The surface that this binder covers is mostly helical, with a few loops at its edges. It is a mixed surface: acidic side chains line one stretch, aromatic and basic ones another, and small or greasy residues form a third. The target is the tRNA modification enzyme GidA from Alistipes sp., and the chain used here may be only one domain of it. The binder is a small protein of three helices.

Target sequence: MQKKSLVESLVAFARDLSVKAAEINDYLKTIGSDPLTQGRKLHDILMRNNTSFETLQEVLPKLKKFIEKNGMNEEVIEEAEIQIKYKGYIEREKFIAEKLHRLENISIPDNFDYFSMNALTIEARQKLDRIRPTTIGQASRIPGVSPADVNVLLVKFGR
Starting binder sequence: SSPAEIEEQRIMLMFYLPYYIEVVATKVALLLLDANEEQSKKLNKIRAKLEEFKKIVESSNLKEAKAIYRKLKKFLKKLNEIKKEIEAQ

Backbone model:
Amino acid sequence: MQKKSLVESLVAFARDLSVKAAEINDYLKTIGSDPLTQGRKLHDILMRNNTSFETLQEVLPKLKKFIEKNGMNEEVIEEAEIQIKYKGYIEREKFIAEKLHRLENISIPDNFDYFSMNALTIEARQKLDRIRPTTIGQASRIPGVSPADVNVLLVKFGR
Amino acid sequence: SSPAEIEEQRIMLMFYLPYYIEVVATKVALLLLDANEEQSKKLNKIRAKLEEFKKIVESSNLKEAKAIYRKLKKFLKKLNEIKKEIEAQ
Repeated sequence: MQKKSLVESLVAFARDLSVKAAEINDYLKTIGSDPLTQGRKLHDILMRNNTSFETLQEVLPKLKKFIEKNGMNEEVIEEAEIQIKYKGYIEREKFIAEKLHRLENISIPDNFDYFSMNALTIEARQKLDRIRPTTIGQASRIPGVSPADVNVLLVKFGR
Repeated sequence: SSPAEIEEQRIMLMFYLPYYIEVVATKVALLLLDANEEQSKKLNKIRAKLEEFKKIVESSNLKEAKAIYRKLKKFLKKLNEIKKEIEAQ
């Protein structure tokens, strides 16, 4: 079977396999991922950034058997995984506007000491201190303030 | 794999990797909020490598892009280990 056909069959298998919460929640806890509250397709689980076919084979016997039966090598498995991760990325793009709107409602104190936050990059600290944005949404639009920096601010001020 | 298939995979990674780098960078930054001095040294080494990846992704061929992808997966595993250390202190 050509590599392309094996990749497509593994992606299709992931779309079709239903995974119960009881089968996987211990695995999800171990990797620091949120538990399932209901059954999900394996494809949806693989869209999560910290999951992989490699680690999921150890907890999902049907997946392990399917890979072994078809003689799938590491390259096939990796390619299928990349396609699923890429699909997850594409689907997240549709929520960008909603996220930005919520950030406009979260205020930043005008006297905050950005240089006390080692979690921010040095560039972010300098620009935030100089510009003094009044909301996290304003901060997110500053060149040099990364999504990681915005999440740090969100943790600090988003209560 | 045909040249068209190789290029299609490379393009997928060209779009996914900048996003994935930011996912990993966010986890590093959030862990730094509670990290001790030794943990911070480990986290900042990862952050430095992520900055390097940001610079080279655009010019990566498929083999190089896959290598970055694998390294980012290893970073996530390491970050989960550091998170557990922080939670245990």

Binder helix 1 runs along the middle of the interface. Its Y16 and Y19 reach target N49, Y89 and R92, while L30, L32 and L33 lie near target A119, V152 and V155. Binder helix 3 brings basic residues to the target's acidic E78 and E81, and its far end reaches target T30. Helix 2 contributes little beyond R47. The structures and binding effects described here are all computed, and only experiments could confirm them.

We begin with Y19I/A29E, two mutations on binder helix 1. The pair seems to diminish predicted affinity greatly, so the parent sequence stays. Y19 hydrogen-bonds to target N49 and R92 and lies against Y89; I19 keeps only the Y89 contact. A29 has just slight contact with the target, and E29 has none that lasts. The binder also shifts in its modelled pose, and N80 loses its hydrogen bond to T30. Isoleucine cannot hydrogen-bond through its side chain, which probably contributes.

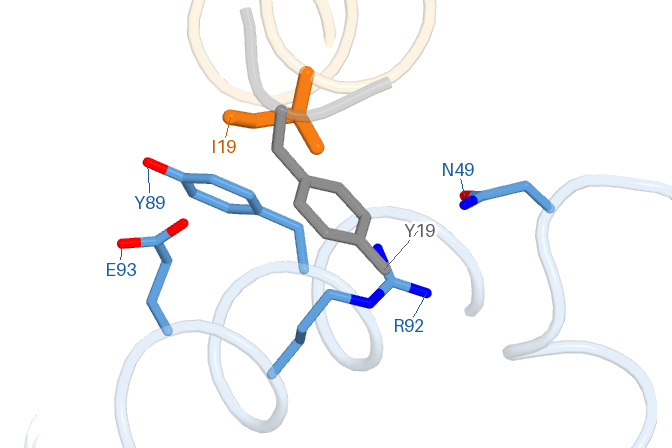
Y19I in close-up, with the old side chain in gray, the new one in orange, and target residues N49, Y89, R92 and E93 in blue. Each close-up shows one of several predicted models, with close polar atoms joined by dashes; the text follows the consensus of the predictions, so the two can differ.

Next comes Q9A/K84V, one mutation on helix 1 and one on helix 3. Q9A/K84V: no real change in predicted binding, and the parent sequence is kept. Q9 hydrogen-bonds to target E79, and K84 hydrogen-bonds to the backbone of T30. Both contacts vanish, so neither seems to carry much of the modelled binding.

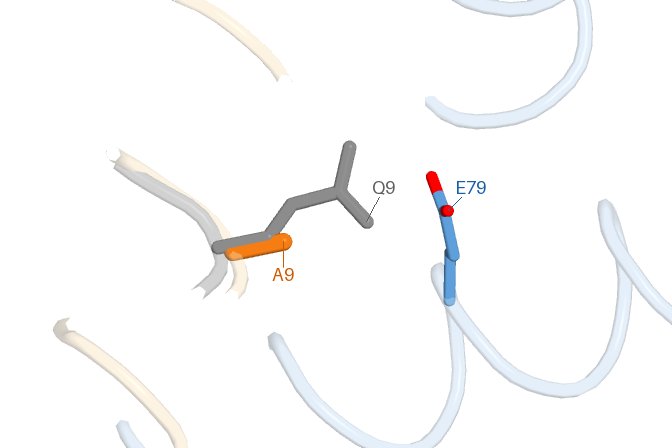
Q9A beside target residue E79.

Now take E22M/T26I, both on helix 1. The predicted affinity of the E22M/T26I variant, set against the parent sequence, comes out far behind, and the design is dropped. In the parent, E22 lies against target P147, and T26 against A148 and N151. The variant's own interface is not modelled reliably, so its new contacts cannot be read. The bulkier isoleucine may fit poorly here, but that is only a guess.

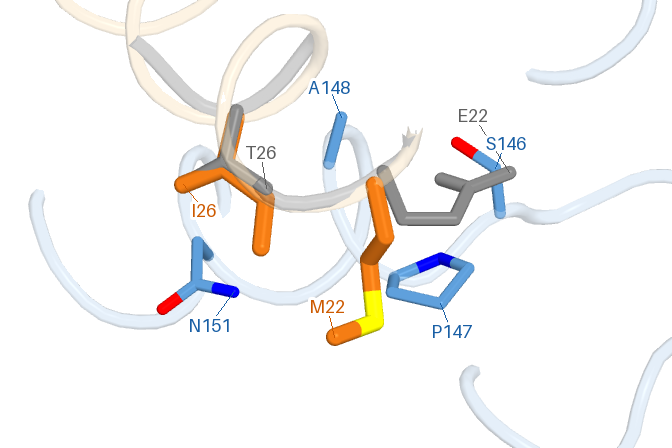
T26I and E22M laid onto the earlier design's pose, near target residues S146, P147, A148 and N151.

Y19L/A25S returns to position 19 and adds a mutation nearby on the same helix. It seems to diminish predicted affinity, though less drastically than the previous design, and the parent sequence stays. L19 still touches target Y89 but loses N49 and R92. Position 25 has the same slight contact with A148 before and after. The loss of tyrosine's polar contacts is therefore the likelier cause.

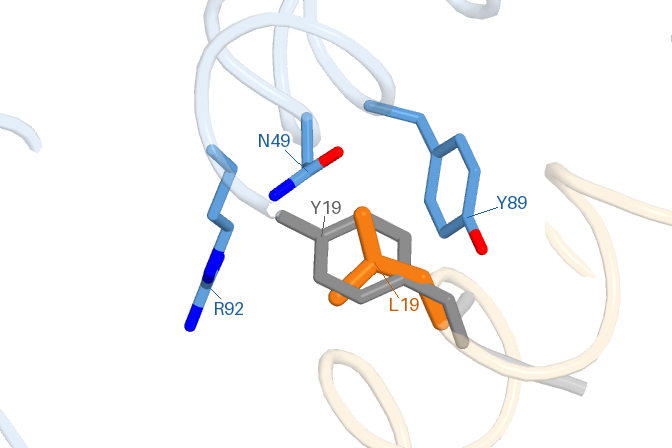
Y19L with target residues N49, Y89 and R92.

F15Y/Y16D changes two neighbours on helix 1. F15Y/Y16D: a much worse binder by prediction, and it is not carried forward. In the parent, F15 lies against target Y86, while Y16 hydrogen-bonds to N49 and covers K85 and Y89. The model gives no trustworthy interface for the variant. A plausible reason is that aspartate is too small to replace the tyrosine ring, but the two mutations are not separated.

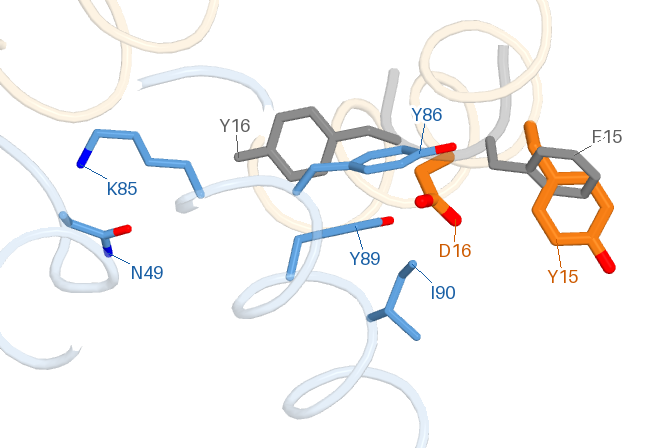
Y16D and F15Y with target residues N49, K85, Y86, Y89 and I90.

Y19M/Y69F pairs helix 1 with helix 3. The predicted affinity of the Y19M/Y69F variant, set against the parent sequence, comes out far behind, so the parent remains. M19 keeps Y89 but loses N49 and R92. F69 gives up the hydrogen bond to target E81, although it lies against E81, I82 and K85. N80 also loses T30. Both mutations remove a polar group, and either could be responsible.

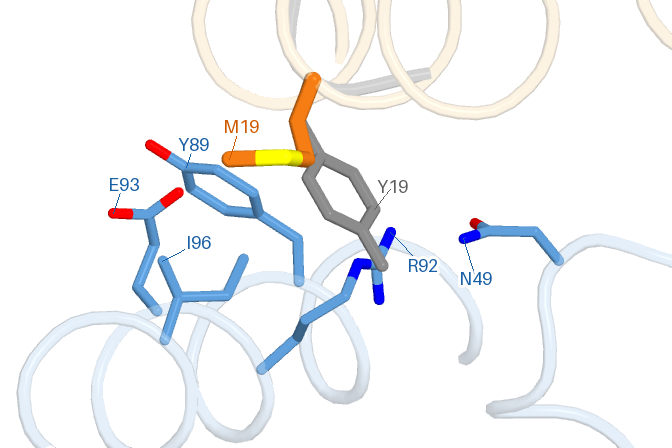
Y19M with target residues N49, Y89, R92, E93 and I96.

L32I/K84S touches the end of helix 1 and the end of helix 3. It seems to leave predicted affinity intact, and the parent sequence is kept. I32 rests against target A119 just as L32 does, a swap of one greasy side chain for another of equal size. S84 loses the hydrogen bond to T30, and N80 loses its own, yet the prediction hardly moves. The contacts do not explain why.

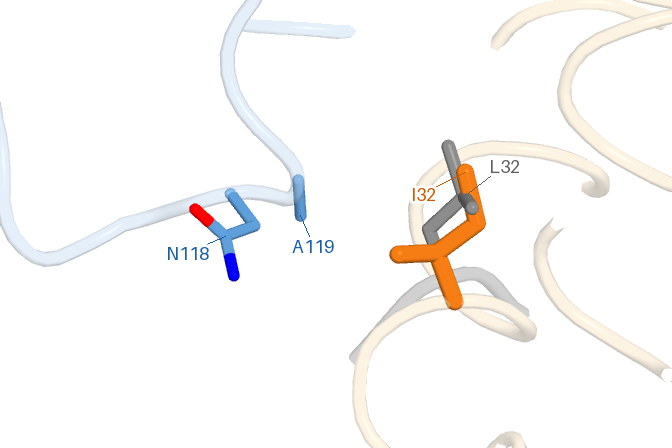
L32I with target residues N118 and A119.

L76M/K83R makes two mutations on helix 3. L76M/K83R: a better binder by prediction, and it becomes the new parent sequence. L76 lies against target N49 and N50, whereas M76 keeps only N50. K83 has slight contact with G32, and R83 instead hydrogen-bonds to the backbone of T30. The new hydrogen bond may well help, but the pair was tested together, so neither mutation can claim the gain.

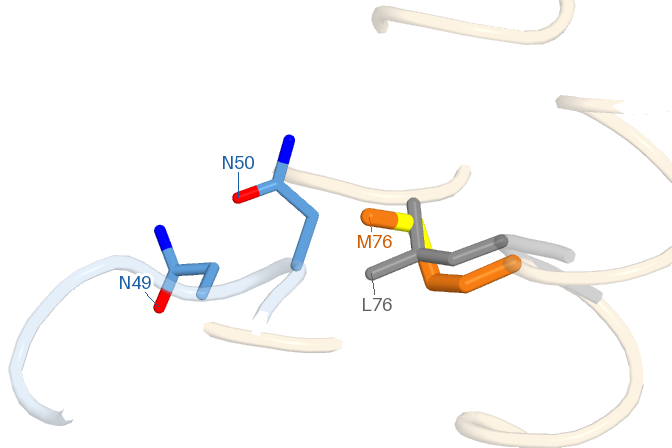
L76M with target residues N49 and N50.

L33F/R83T starts from that new parent. The predicted affinity of the L33F/R83T variant, set against the parent sequence, comes out behind, and it is set aside. L33 rests against target A119 and V155, but F33 holds neither. T83 loses the hydrogen bond to T30, and T26 and L30 lose contacts too. Phenylalanine is probably too large for this spot, though the change at R83 may share the blame.

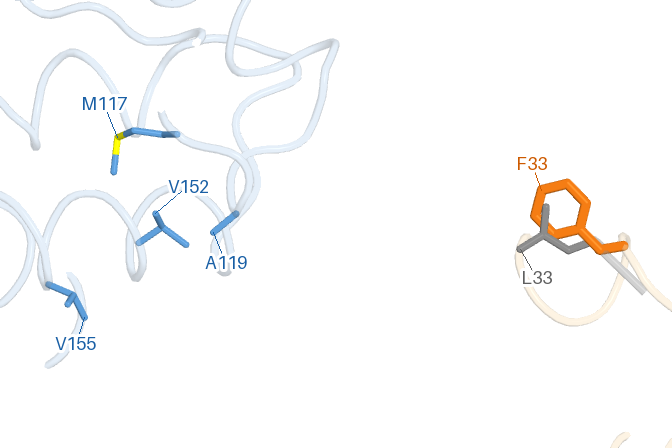
L33F with target residues M117, A119, V152 and V155.

Y69S/N80H changes two helix 3 positions. It seems to diminish predicted affinity greatly, so the parent sequence stays. S69 loses everything Y69 had: the contacts with target E78 and I82 and the hydrogen bond to E81. H80, by contrast, reaches more of the K29 to G32 loop than N80 does. The loss thus more likely comes from replacing the large tyrosine with a small serine, though the pair does not prove it.

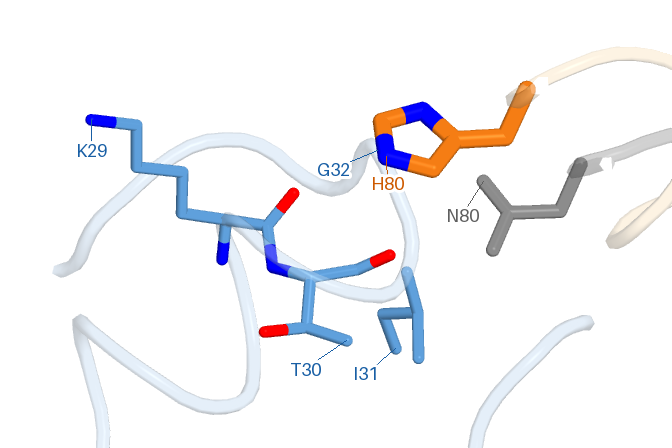
N80H with target residues K29, T30, I31 and G32.

Q9R/Y19S acts on helix 1 alone. Q9R/Y19S: a worse binder by prediction, and it goes no further. R9 forms a salt bridge with target E79 and also touches Q83, a sensible match of opposite charges. S19 keeps some contact with Y89 but loses N49 and R92. The gain at position 9 apparently does not make up for what is lost elsewhere.

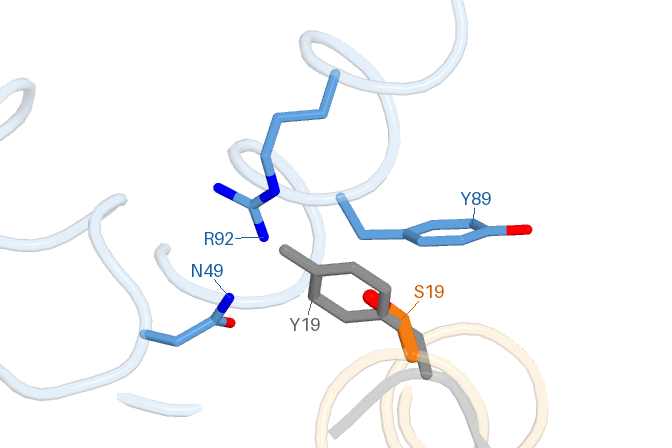
Y19S with target residues N49, Y89 and R92.

E22K/N80K places a lysine on helix 1 and another on helix 3. The predicted affinity of the E22K/N80K variant, set against the parent sequence, comes out far behind, and the parent is kept. K22 no longer holds target P147. K80 still touches T30 but loses both the hydrogen bond to its backbone and the contact with I31. T26 also loses A148 and N151. Two added positive charges may suit these places badly, but the two effects are not separated.

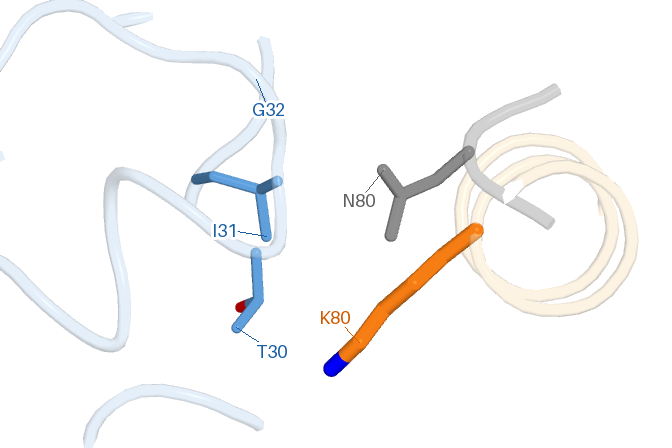
N80K with target residues T30, I31 and G32.

Y19F/K77R is a gentler test of position 19. It seems to diminish predicted affinity, and the parent sequence stays. F19 still lies against target N49, Y89 and R92, but both hydrogen bonds are gone. Position 77 has no lasting contact with the target before or after. This points to the tyrosine hydroxyl as something worth keeping, since the ring alone does not suffice.

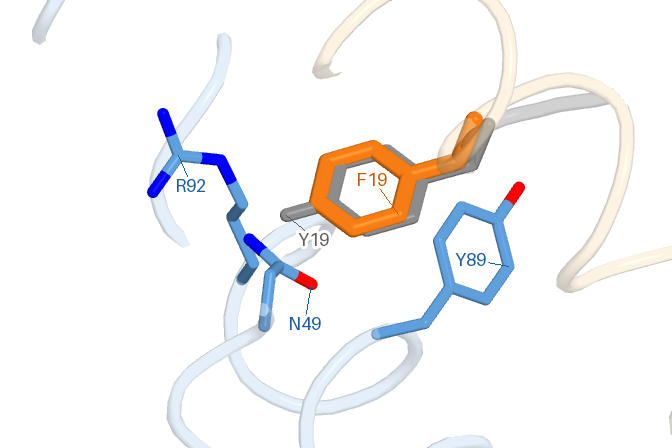
Y19F with target residues N49, Y89 and R92.

E5A/L32R changes both ends of helix 1. E5A/L32R: a worse binder by prediction, so it is not adopted. A5 loses the salt bridge between E5 and target K4, and R32 loses the contact with A119. Alanine has no charge to offer K4, and a charged arginine is a poor replacement for leucine beside alanine. Either could account for the drop.

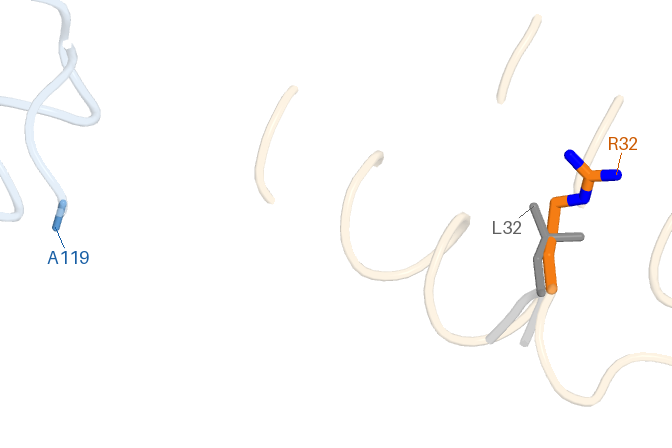
L32R with target residue A119.

F15I/L32K again pairs two helix 1 positions. The predicted affinity of the F15I/L32K variant, set against the parent sequence, comes out behind, and the parent remains. I15 still touches target Y86 and Y89, as F15 does, while K32 loses A119. The charge at position 32 is the more visible fault, though the lost aromatic ring may matter too.

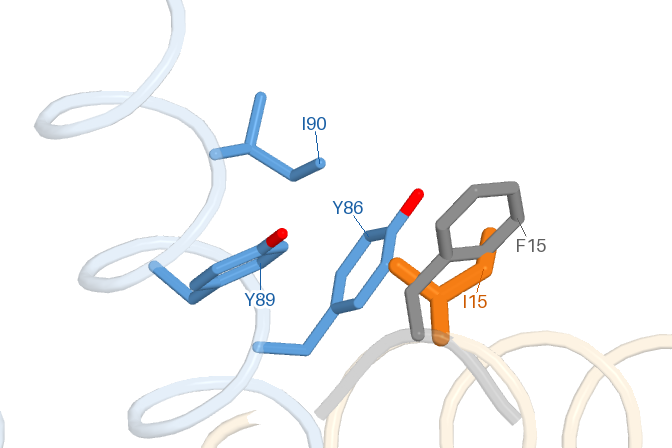
F15I with target residues Y86, Y89 and I90.

Q9L/K84I brings a greasy residue to helix 1 and another to helix 3. It seems to enhance predicted affinity, and it becomes the parent sequence. L9 gives up the hydrogen bond to target E79 but lies against both E79 and I82, where a greasy side chain suits the isoleucine. I84 has less contact with T30 than K84 had. K66 also gains a salt bridge with E75. The two mutations are not separated.

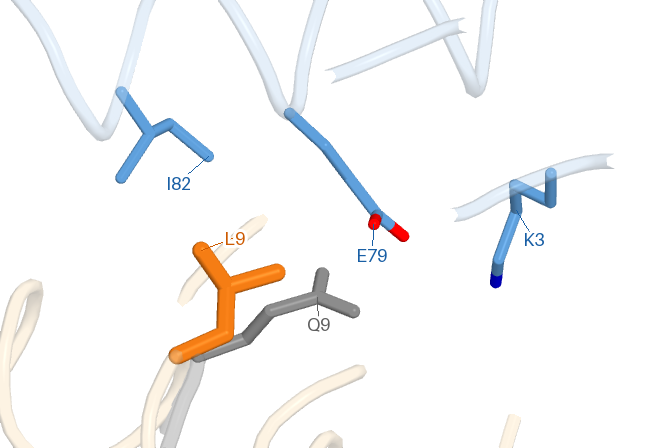
Q9L with target residues K3, E79 and I82.

This is the best design overall. It carries L76M, K83R, Q9L and K84I, and its predicted binding is far better than that of the starting binder.

Final binder sequence: SSPAEIEELRIMLMFYLPYYIEVVATKVALLLLDANEEQSKKLNKIRAKLEEFKKIVESSNLKEAKAIYRKLKKFMKKLNEIRIEIEAQ

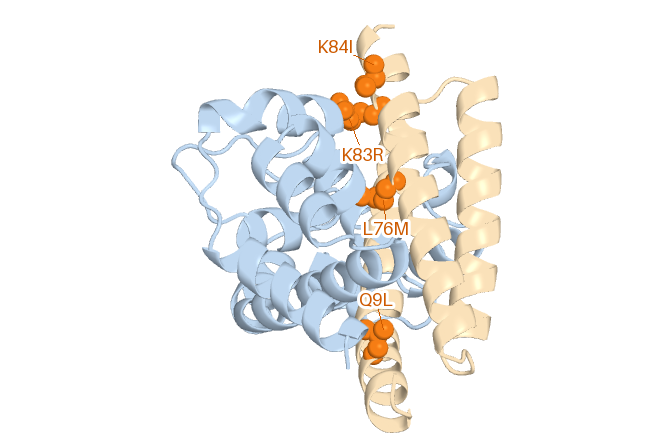
The whole final complex, with the target in pale blue, the binder in pale orange, and the side chains that differ from the start as orange spheres.

What does this target want from a binder? The predictions most consistently favor tyrosine at binder position 19, where it meets target N49, Y89 and R92. Isoleucine, leucine, methionine, serine and phenylalanine all come out worse there, each alongside a second mutation. Helix 1 also favors a greasy residue at position 32, near A119: isoleucine does as well as leucine, while designs with arginine or lysine fall behind. Leucine is the safer choice at 33.

On helix 3, the predictions favor keeping Y69 against I82 and E81, and N80 at T30, although each was only ever changed together with another residue. Arginine at 83 looks useful for T30. Position 9 is tolerant, and leucine there belongs to the best pair; position 84 is tolerant as well. Basic residues such as R70 and K73 match the target's acidic E78 and E81, but they were never tested. The changes to avoid are small or purely greasy side chains at 19, charge at 32, and, more tentatively, any of the tried replacements at 15, 16, 22 and 26.